# Nanobody design against petrobactin biosynthesis protein AsbD

The target is petrobactin biosynthesis protein AsbD from Bacillales.

Target sequence: MTRQQLIKSIYDIMENSLELQTLSSFNEDARLNEDLYMDSIMVLQLILHIELDLGISIPDEVLVPRDFKTVGTLASFLEKQQKVV

Starting nanobody, numbered sequentially along the chain: QVQLQESGGGLVQAGGSLRLSCAASGNTSSIVLMGWYRQAPGKEREFVAGIFRERPMYADSVKGRFTISRDNAKNTVYLQMNSLKPEDTAVYYCAALLSRTARFYWGQGTQVTVSS

Here is the predicted structure of the unmutated complex.
């Protein structure tokens, strides 16, 4: 998937599976915690949905929120992980 | 697939304590988080406390007052709620997050009412 397709998929998961109410603030620079008000549990759920819906494998040890500060940071990480599948 | 059985709710005076229990049964092998959410009337459901693998996690509003623990042999989590306040009044839902489905499974909820 392209970077833009990954960002769209992240948005769709946040909207439909997590039912976030903060998506008016969504963009690549949006910080997951500070701008979208995602706590650590919601980030874990987002990552699990990414694995399930997109088939991208993410090691459980890497589910640390500081590696995914923004939407863009998460998208870059997923681009890298697609080559490991 | 996963069944969650809650117990321990009730009515208590402000400053009092309650202990909630939640037992998971069924296909529990992929549970990566067990914990508690709550929903007060007219408010959205909010995270209270949970254990992700071996790491306890708490909402800021309950830190220092609530303690989460787990009995691994029984797939059961306990929420010790001390120094209860009227604003803690809510339906408390046990929640389990499964890595295989990326879904929360929910209990039916147990009412906690804190009177002043």
């Amino acid at each position: 998937m392209t970077r833009q397709q990954l960002i769209k998929s992240i948005y769709d998961i946040m909207e439909n599976s997590l039912e976030l109410q903060t998506l008016s603030s969504f963009n690549e620079d949006a910080r997951l915690n500070e701008d979208l008000y995602m706590d650590s549990i919601m980030v874990l759920q987002l990552i699990l949905h990414i694995e399930l819906d997109l088939g991208i494998s993410i090691p459980d040890e890497v589910l640390v929120p500081r590696d995914f500060k923004t939407v863009g940071t998460l998208a870059s990480f997923l681009e890298k992980q697609q080559k490991v599948v | 697939q996963v069944q969650l059985q809650e117990s321990g709710g009730g009515l208590v005076q402000a400053g009092g304590s309650l202990r909630l229990s939640c037992a998971a049964s069924g296909n529990t092998s992929s549970i990566v988080l067990m914990g508690w959410y709550r929903q007060a009337p007219g408010k959205e459901r909010e995270f209270v406390a949970g254990i992700f693998r071996e790491r306890p996690m708490y909402a800021d509003s309950v830190k220092g007052r609530f303690t989460i623990s787990r009995d691994n042999a029984k797939n059961t989590v306990y929420l010790q709620m001390n120094s209860l306040k009227p604003e803690d009044t809510a339906v408390y839902y046990c929640a389990a997050l499964l890595s295989r489905t990326a879904r929360f499974y929910w209990g039916q909820g147990t009412q906690v009412t804190v009177s002043s």

All structures and binding outcomes here are computer predictions, not measurements.

## 1. Mutant M57I

What does M57I do in the nanobody's CDR2 loop?

Result: The predicted effect is neutral. Isoleucine is branched and stiffer than methionine, but neither version docks convincingly, so there are no contacts to compare. The starting design remains the template, the best design so far, on which each mutation is made.

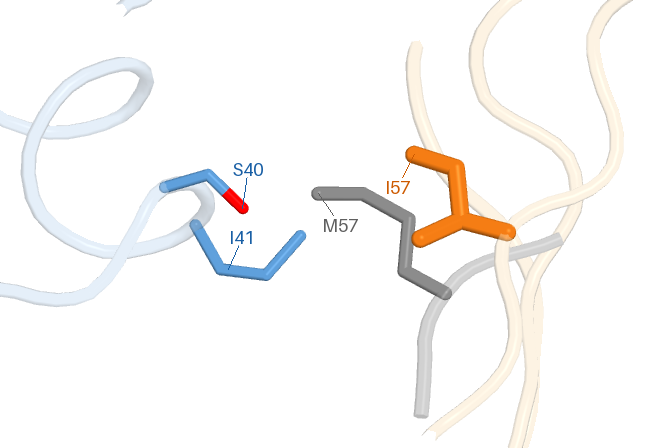
M57I near target Ser40 and Ile41, with the old side chain gray, the new one orange and target residues blue. Dashes in these pictures mark polar contacts in a single prediction; the discussion ignores those that don't recur across predictions.

## 2. Mutant L98T

How does L98T, in CDR3, compare with the template?

Result: There is no predicted gain or loss. A small polar side chain replaces a hydrophobic one, and the nanobody's placement stays uncertain. The template keeps Leu98.

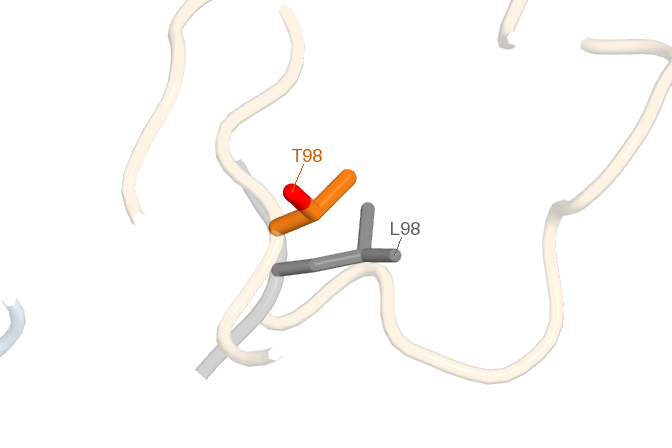
L98T, with no target residue close enough to show.

## 3. Mutant R100I

What happens with R100I, also in CDR3?

Result: By the model, binding is about as likely as before. Trading a positive charge for a hydrophobic group yields no reliable complex, and Arg100 stays.

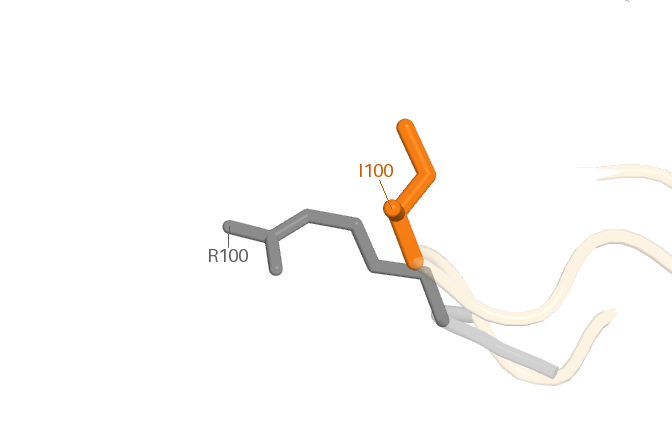
R100I, with the old binder overlaid on the new pose and no target residue in range.

## 4. Mutant M57L

How does CDR2 respond to M57L?

Result: The modelled interaction is essentially unchanged. Leucine, like isoleucine, keeps this position hydrophobic without settling how the proteins meet. The template retains Met57.

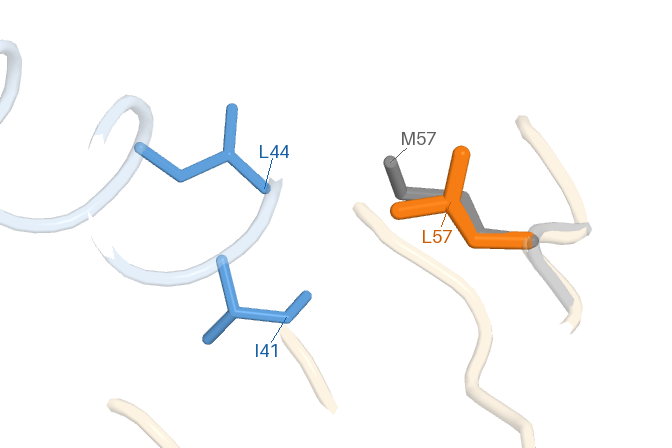
M57L near target Ile41 and Leu44, with the old binder overlaid on the new pose.

## 5. Mutant R100V

What is the effect of R100V in CDR3?

Result: The prediction hardly moves. Valine removes the charge with a smaller group than isoleucine, and docking is again unresolved. The mutation is dropped.

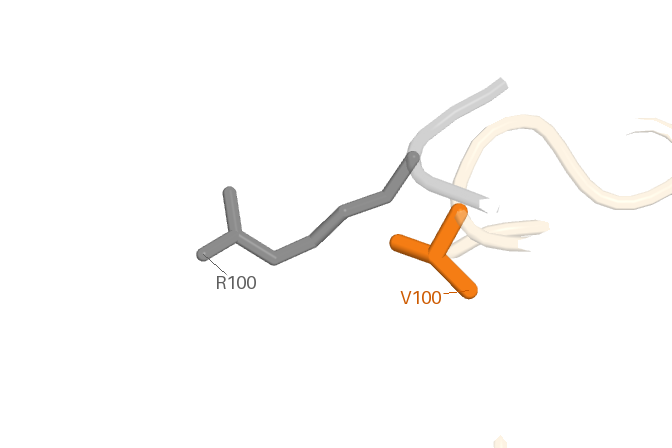
R100V, with no target residue near enough to appear.

## 6. Mutant F104Q

What follows from F104Q, toward the end of CDR3?

Result: The predicted effect is negligible. With either the aromatic ring or the polar amide, the model cannot place the nanobody reliably, so this says little about the ring's value. Phe104 stays.

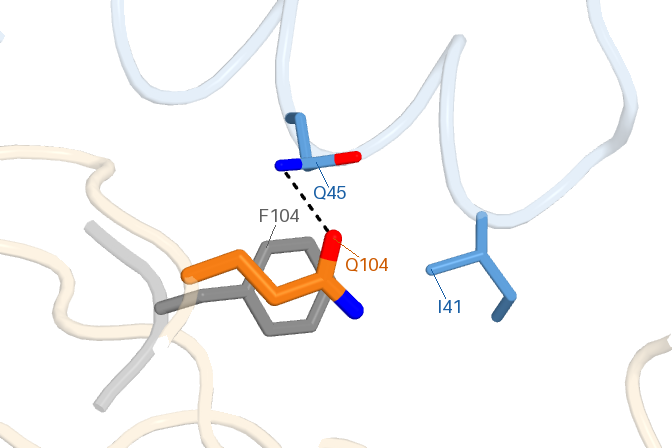
F104Q beside target Ile41 and Gln45.

## 7. Mutant A102N

How does the CDR3 mutation A102N fare?

Result: The mutant is about level with the template in the model. Asparagine can donate and accept side-chain hydrogen bonds, but no dependable interface emerges. Ala102 is kept.

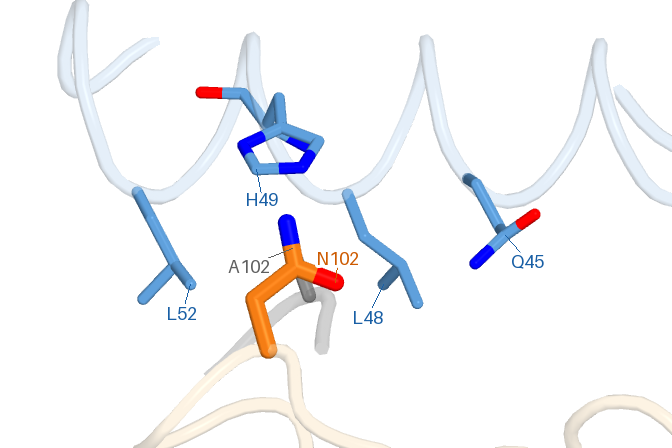
A102N near target Gln45, Leu48, His49 and Leu52.

## 8. Mutant L33F

What does L33F do in CDR1?

Result: No real change is predicted. The ring offers more hydrophobic surface than leucine, yet the binding arrangement remains undefined. The template is unchanged.

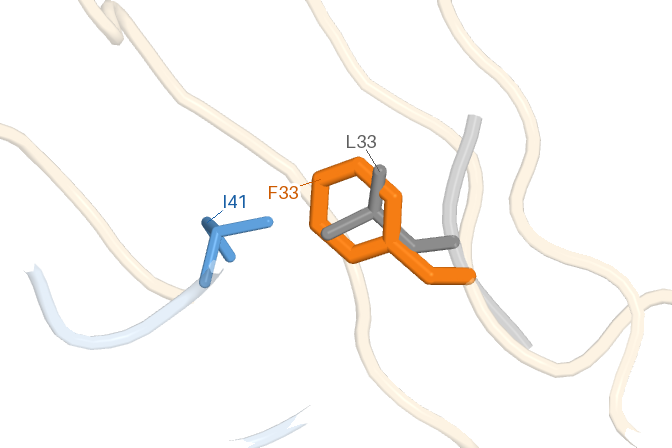
L33F beside target Ile41.

## 9. Mutant L33K

What about L33K at the same CDR1 position?

Result: This mutant is less likely to bind, by the model. Since phenylalanine is tolerated, the position may prefer a hydrophobic group to a charge, but neither mutant nor template has trustworthy contacts to confirm this. Leu33 stays.

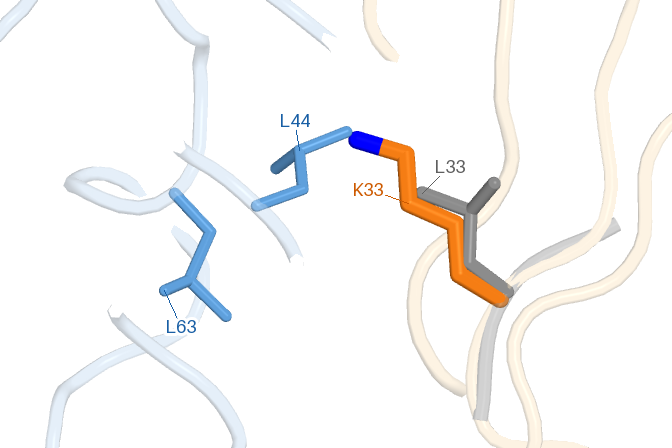
L33K near target Leu44 and Leu63, with the old binder overlaid on the new pose.

## 10. Mutant L98N

How does L98N affect the design through CDR3?

Result: The predicted effect is again neutral. Like threonine, polar asparagine leaves the nanobody's orientation in doubt, and it is not carried forward.

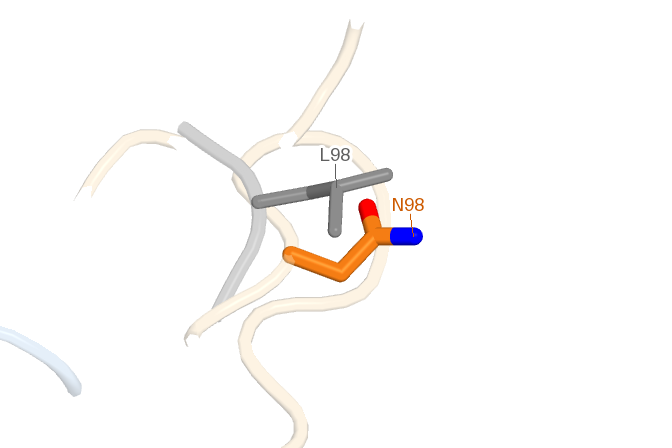
L98N, with no target residue within drawing range.

## 11. Mutant S99R

What happens when CDR3 carries S99R?

Result: There is a large predicted gain, and the nanobody now docks in a defined way. With Ser99, no contacts could be trusted. Arg99 forms salt bridges with target Glu51 and Asp60 and lies against target Leu48 and Leu63.

Arginine suits this mixed patch, since its long stem can rest on leucines while its positive tip reaches acidic groups. Serine can do neither, which probably explains why this mutation anchors the complex. The S99R mutant becomes the template.

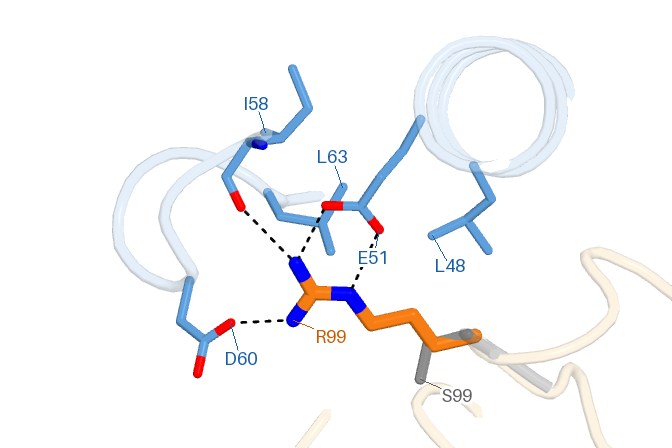
S99R among target Leu48, Glu51, Ile58, Asp60 and Leu63.

## 12. Mutant F52W

How does F52W, in CDR2, compare with the new template?

Result: The modelled interface deteriorates. Binder Phe52 sits against target Leu44, Val64 and Pro65. Tryptophan keeps Leu44 and reaches Leu63 but loses the other two, while binder Arg53 loses its hydrogen bond to the Leu63 backbone. The larger ring seems to shift CDR2 against the target loop. Phe52 is retained.

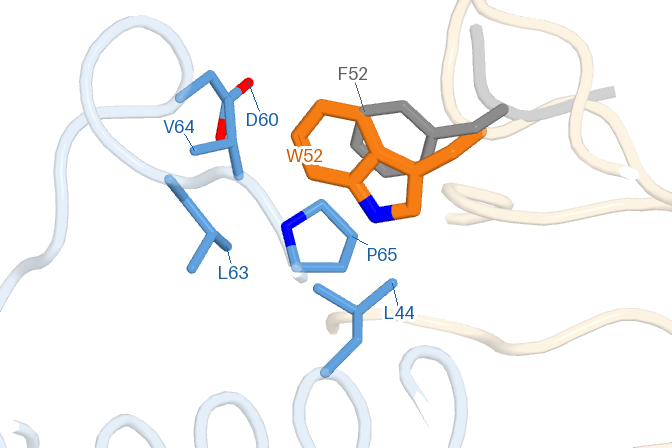
F52W with target Leu44, Asp60, Leu63, Val64 and Pro65.

## 13. Mutant F52Y

What does F52Y do at that CDR2 position?

Result: The predicted effect is negative. Like tryptophan, tyrosine contacts target Leu44 and Leu63, gives up Val64 and Pro65, and costs binder Arg53 its hydrogen bond to the Leu63 backbone. Binder Met57 also parts from target Pro65, and binder Arg99 from Leu63. Both replacements add bulk and a polar group, which suggests a snug, nonpolar site. The template keeps phenylalanine.

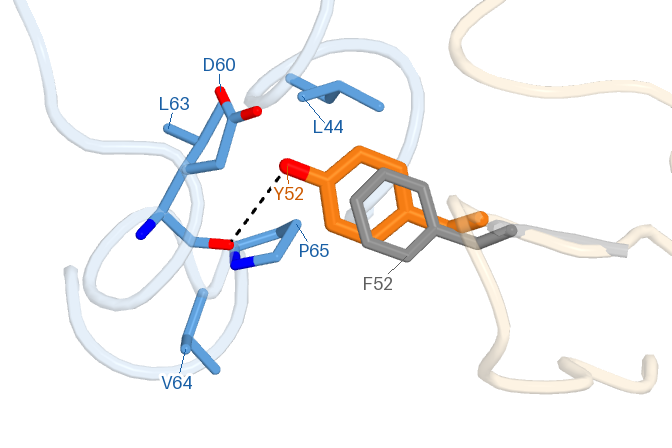
F52Y with target Leu44, Asp60, Leu63, Val64 and Pro65.

## 14. Mutant M57W

What comes of M57W in CDR2?

Result: The modelled interaction gets much weaker. Binder Met57 touches both Ile41 and Pro65 of the target, whereas tryptophan touches only Pro65. Binder Phe52 picks up target Leu63, but binder Arg53 loses its contact with Asp60 and its hydrogen bond to the Leu63 backbone. A rigid double ring apparently cannot fit where flexible methionine does. Met57 stays.

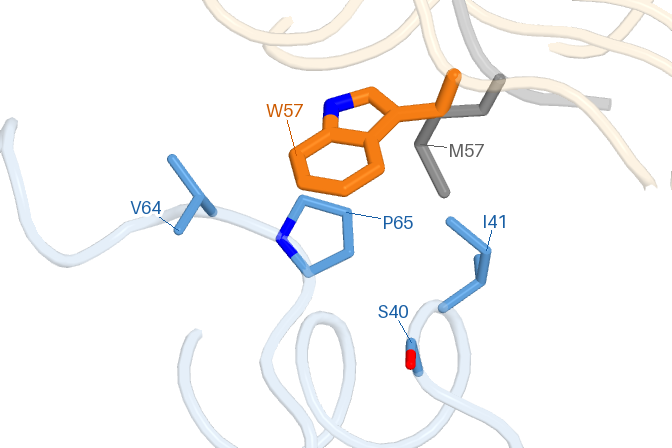
M57W near target Ser40, Ile41, Val64 and Pro65.

## 15. Mutant T101H

How does the design respond to T101H in CDR3?

Result: The model predicts a loss. Threonine and histidine both only graze target His49 and Leu52, and binder Phe52 even gains a contact with target Leu63. These contacts do not explain the decline. Thr101 is kept.

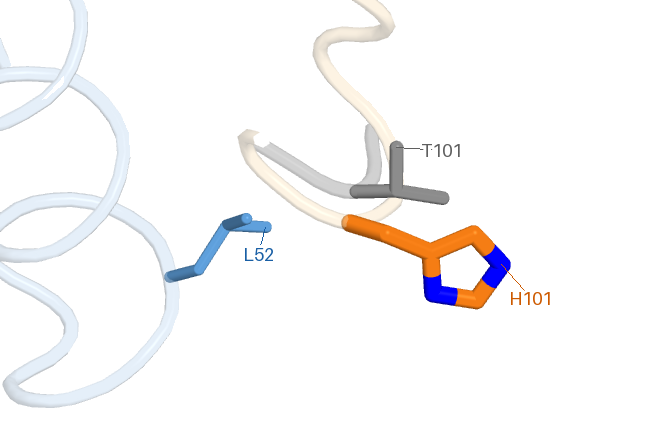
T101H beside target Leu52.

## 16. Mutant V32L

What is the effect of V32L in CDR1?

Result: The modelled interface improves. Binder Val32 only brushes target Leu48, while leucine nestles against both Leu44 and Leu48. Its extra reach probably fills space along this hydrophobic helix face, outweighing a lost contact between binder Arg53 and target Asp60. The template now carries S99R + V32L.

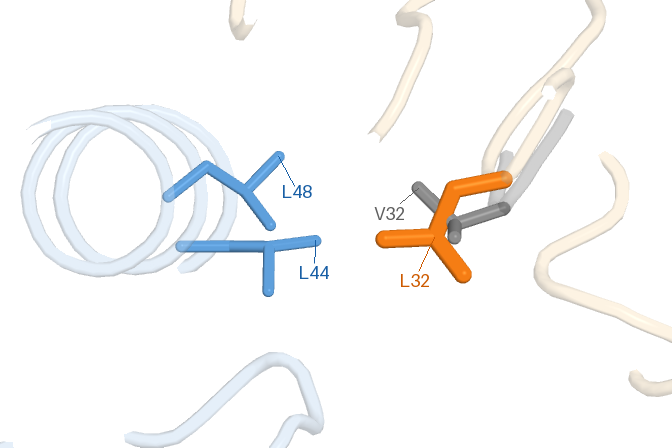
V32L beside target Leu44 and Leu48.

## 17. Mutant R55E

What follows from R55E, a charge reversal in CDR2?

Result: Binding becomes less likely, by the model. Neither side chain makes lasting contact with the target, but binder Arg99 loses its contact with target Leu48 and a hydrogen bond to the Ile58 backbone. The effect appears indirect, perhaps because added negative charge is unwelcome opposite a site containing acidic residues. Arg55 stays.

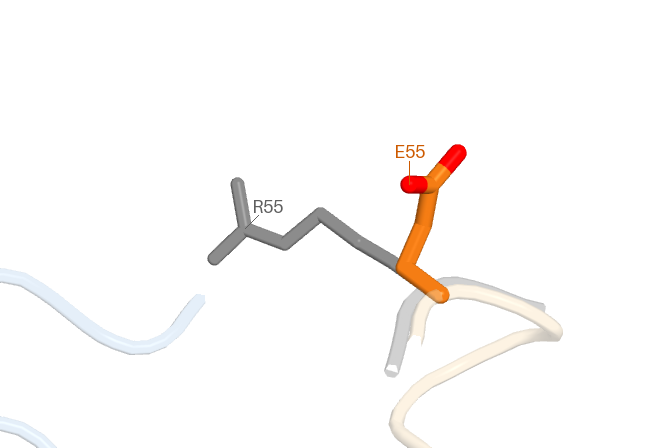
R55E, with no target residue close enough to show.

## 18. Mutant F104L

How does F104L, in CDR3, fare against the template?

Result: There is a large predicted loss. Both side chains contact target Ile41 and Gln45, so the partners alone do not account for it. The broad, flat ring may cover them better than leucine, or help hold CDR3 in shape. The template keeps Phe104.

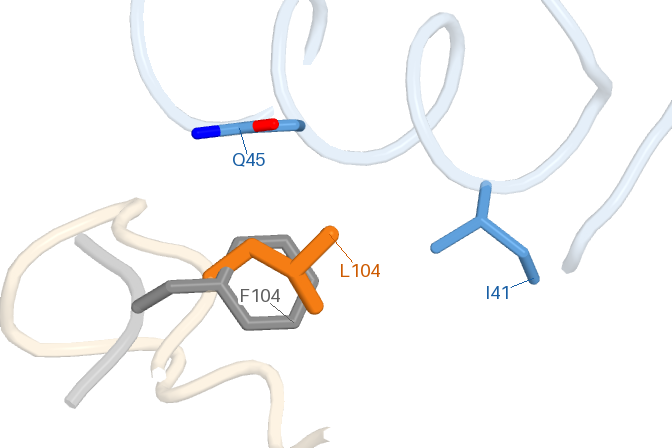
F104L beside target Ile41 and Gln45.

## 19. Mutant R100S

What does R100S do in CDR3?

Result: The modelled interaction is about as strong as before. Arginine and serine each make only glancing contact with target Leu52, so this side chain seems to contribute little, unlike neighbouring Arg99. The template is unchanged.

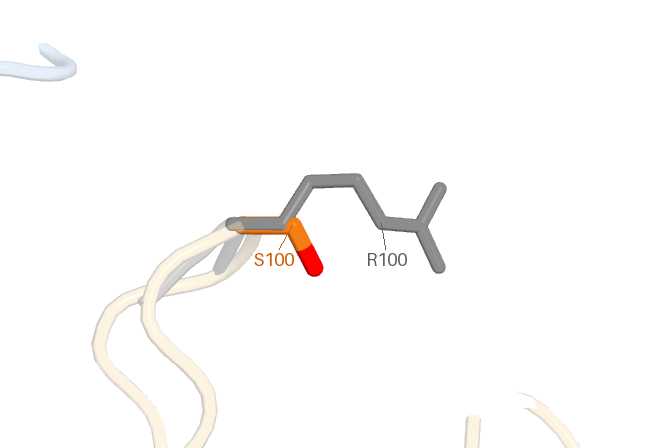
R100S, with no target residue near enough to appear.

## What the predictions favor for this target

The best design is S99R + V32L. By the model it is far more likely to bind than the starting nanobody, although its interface is predicted with only moderate confidence.

Final sequence: QVQLQESGGGLVQAGGSLRLSCAASGNTSSILLMGWYRQAPGKEREFVAGIFRERPMYADSVKGRFTISRDNAKNTVYLQMNSLKPEDTAVYYCAALLRRTARFYWGQGTQVTVSS

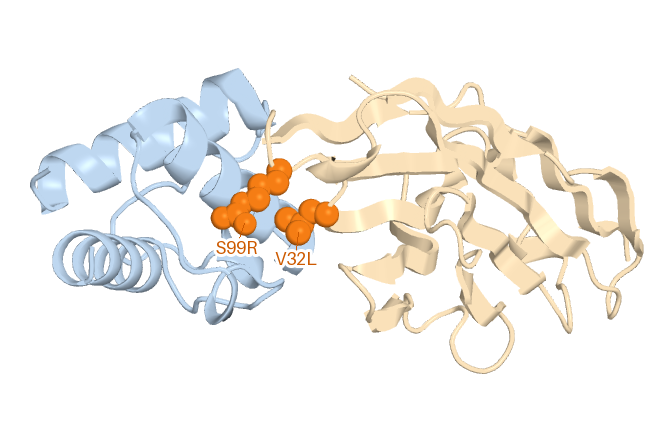
The final complex, with the target pale blue, the binder pale orange and the S99R + V32L side chains as orange spheres.

The predictions favor a long, positively charged side chain at binder position 99. Arginine there bridges target Glu51 and Asp60, rests on Leu48 and Leu63, and hydrogen-bonds to the Ile58 backbone.

They also favor hydrophobic cover for the target helix bearing Ile41, Leu44, Gln45 and Leu48. Leucine does better than valine at binder position 32, and phenylalanine much better than leucine at 104. Binder Leu33 and framework Phe47 meet Ile41, while binder Leu97 spans Leu44, Gln45 and Leu48. Binder Ala102 lies against Leu48 and His49, and its backbone hydrogen-bonds to Gln45 and His49.

In CDR2, the model prefers a close fit to the target loop, with phenylalanine at 52 against Val64 and Pro65 and flexible methionine at 57 between Ile41 and Pro65. Binder Arg53 hydrogen-bonds to the backbone of target Asp60 and Leu63, and the Leu63 bond disappears with each bulkier replacement at 52 or 57.

The predictions therefore argue against tryptophan or tyrosine at 52 and tryptophan at 57. They also disfavor lysine at 33, glutamate at 55 and histidine at 101, for less certain reasons. Position 100 looks tolerant, but mutations that are neutral only before the nanobody has a defined docking site should not be assumed harmless in the final interface.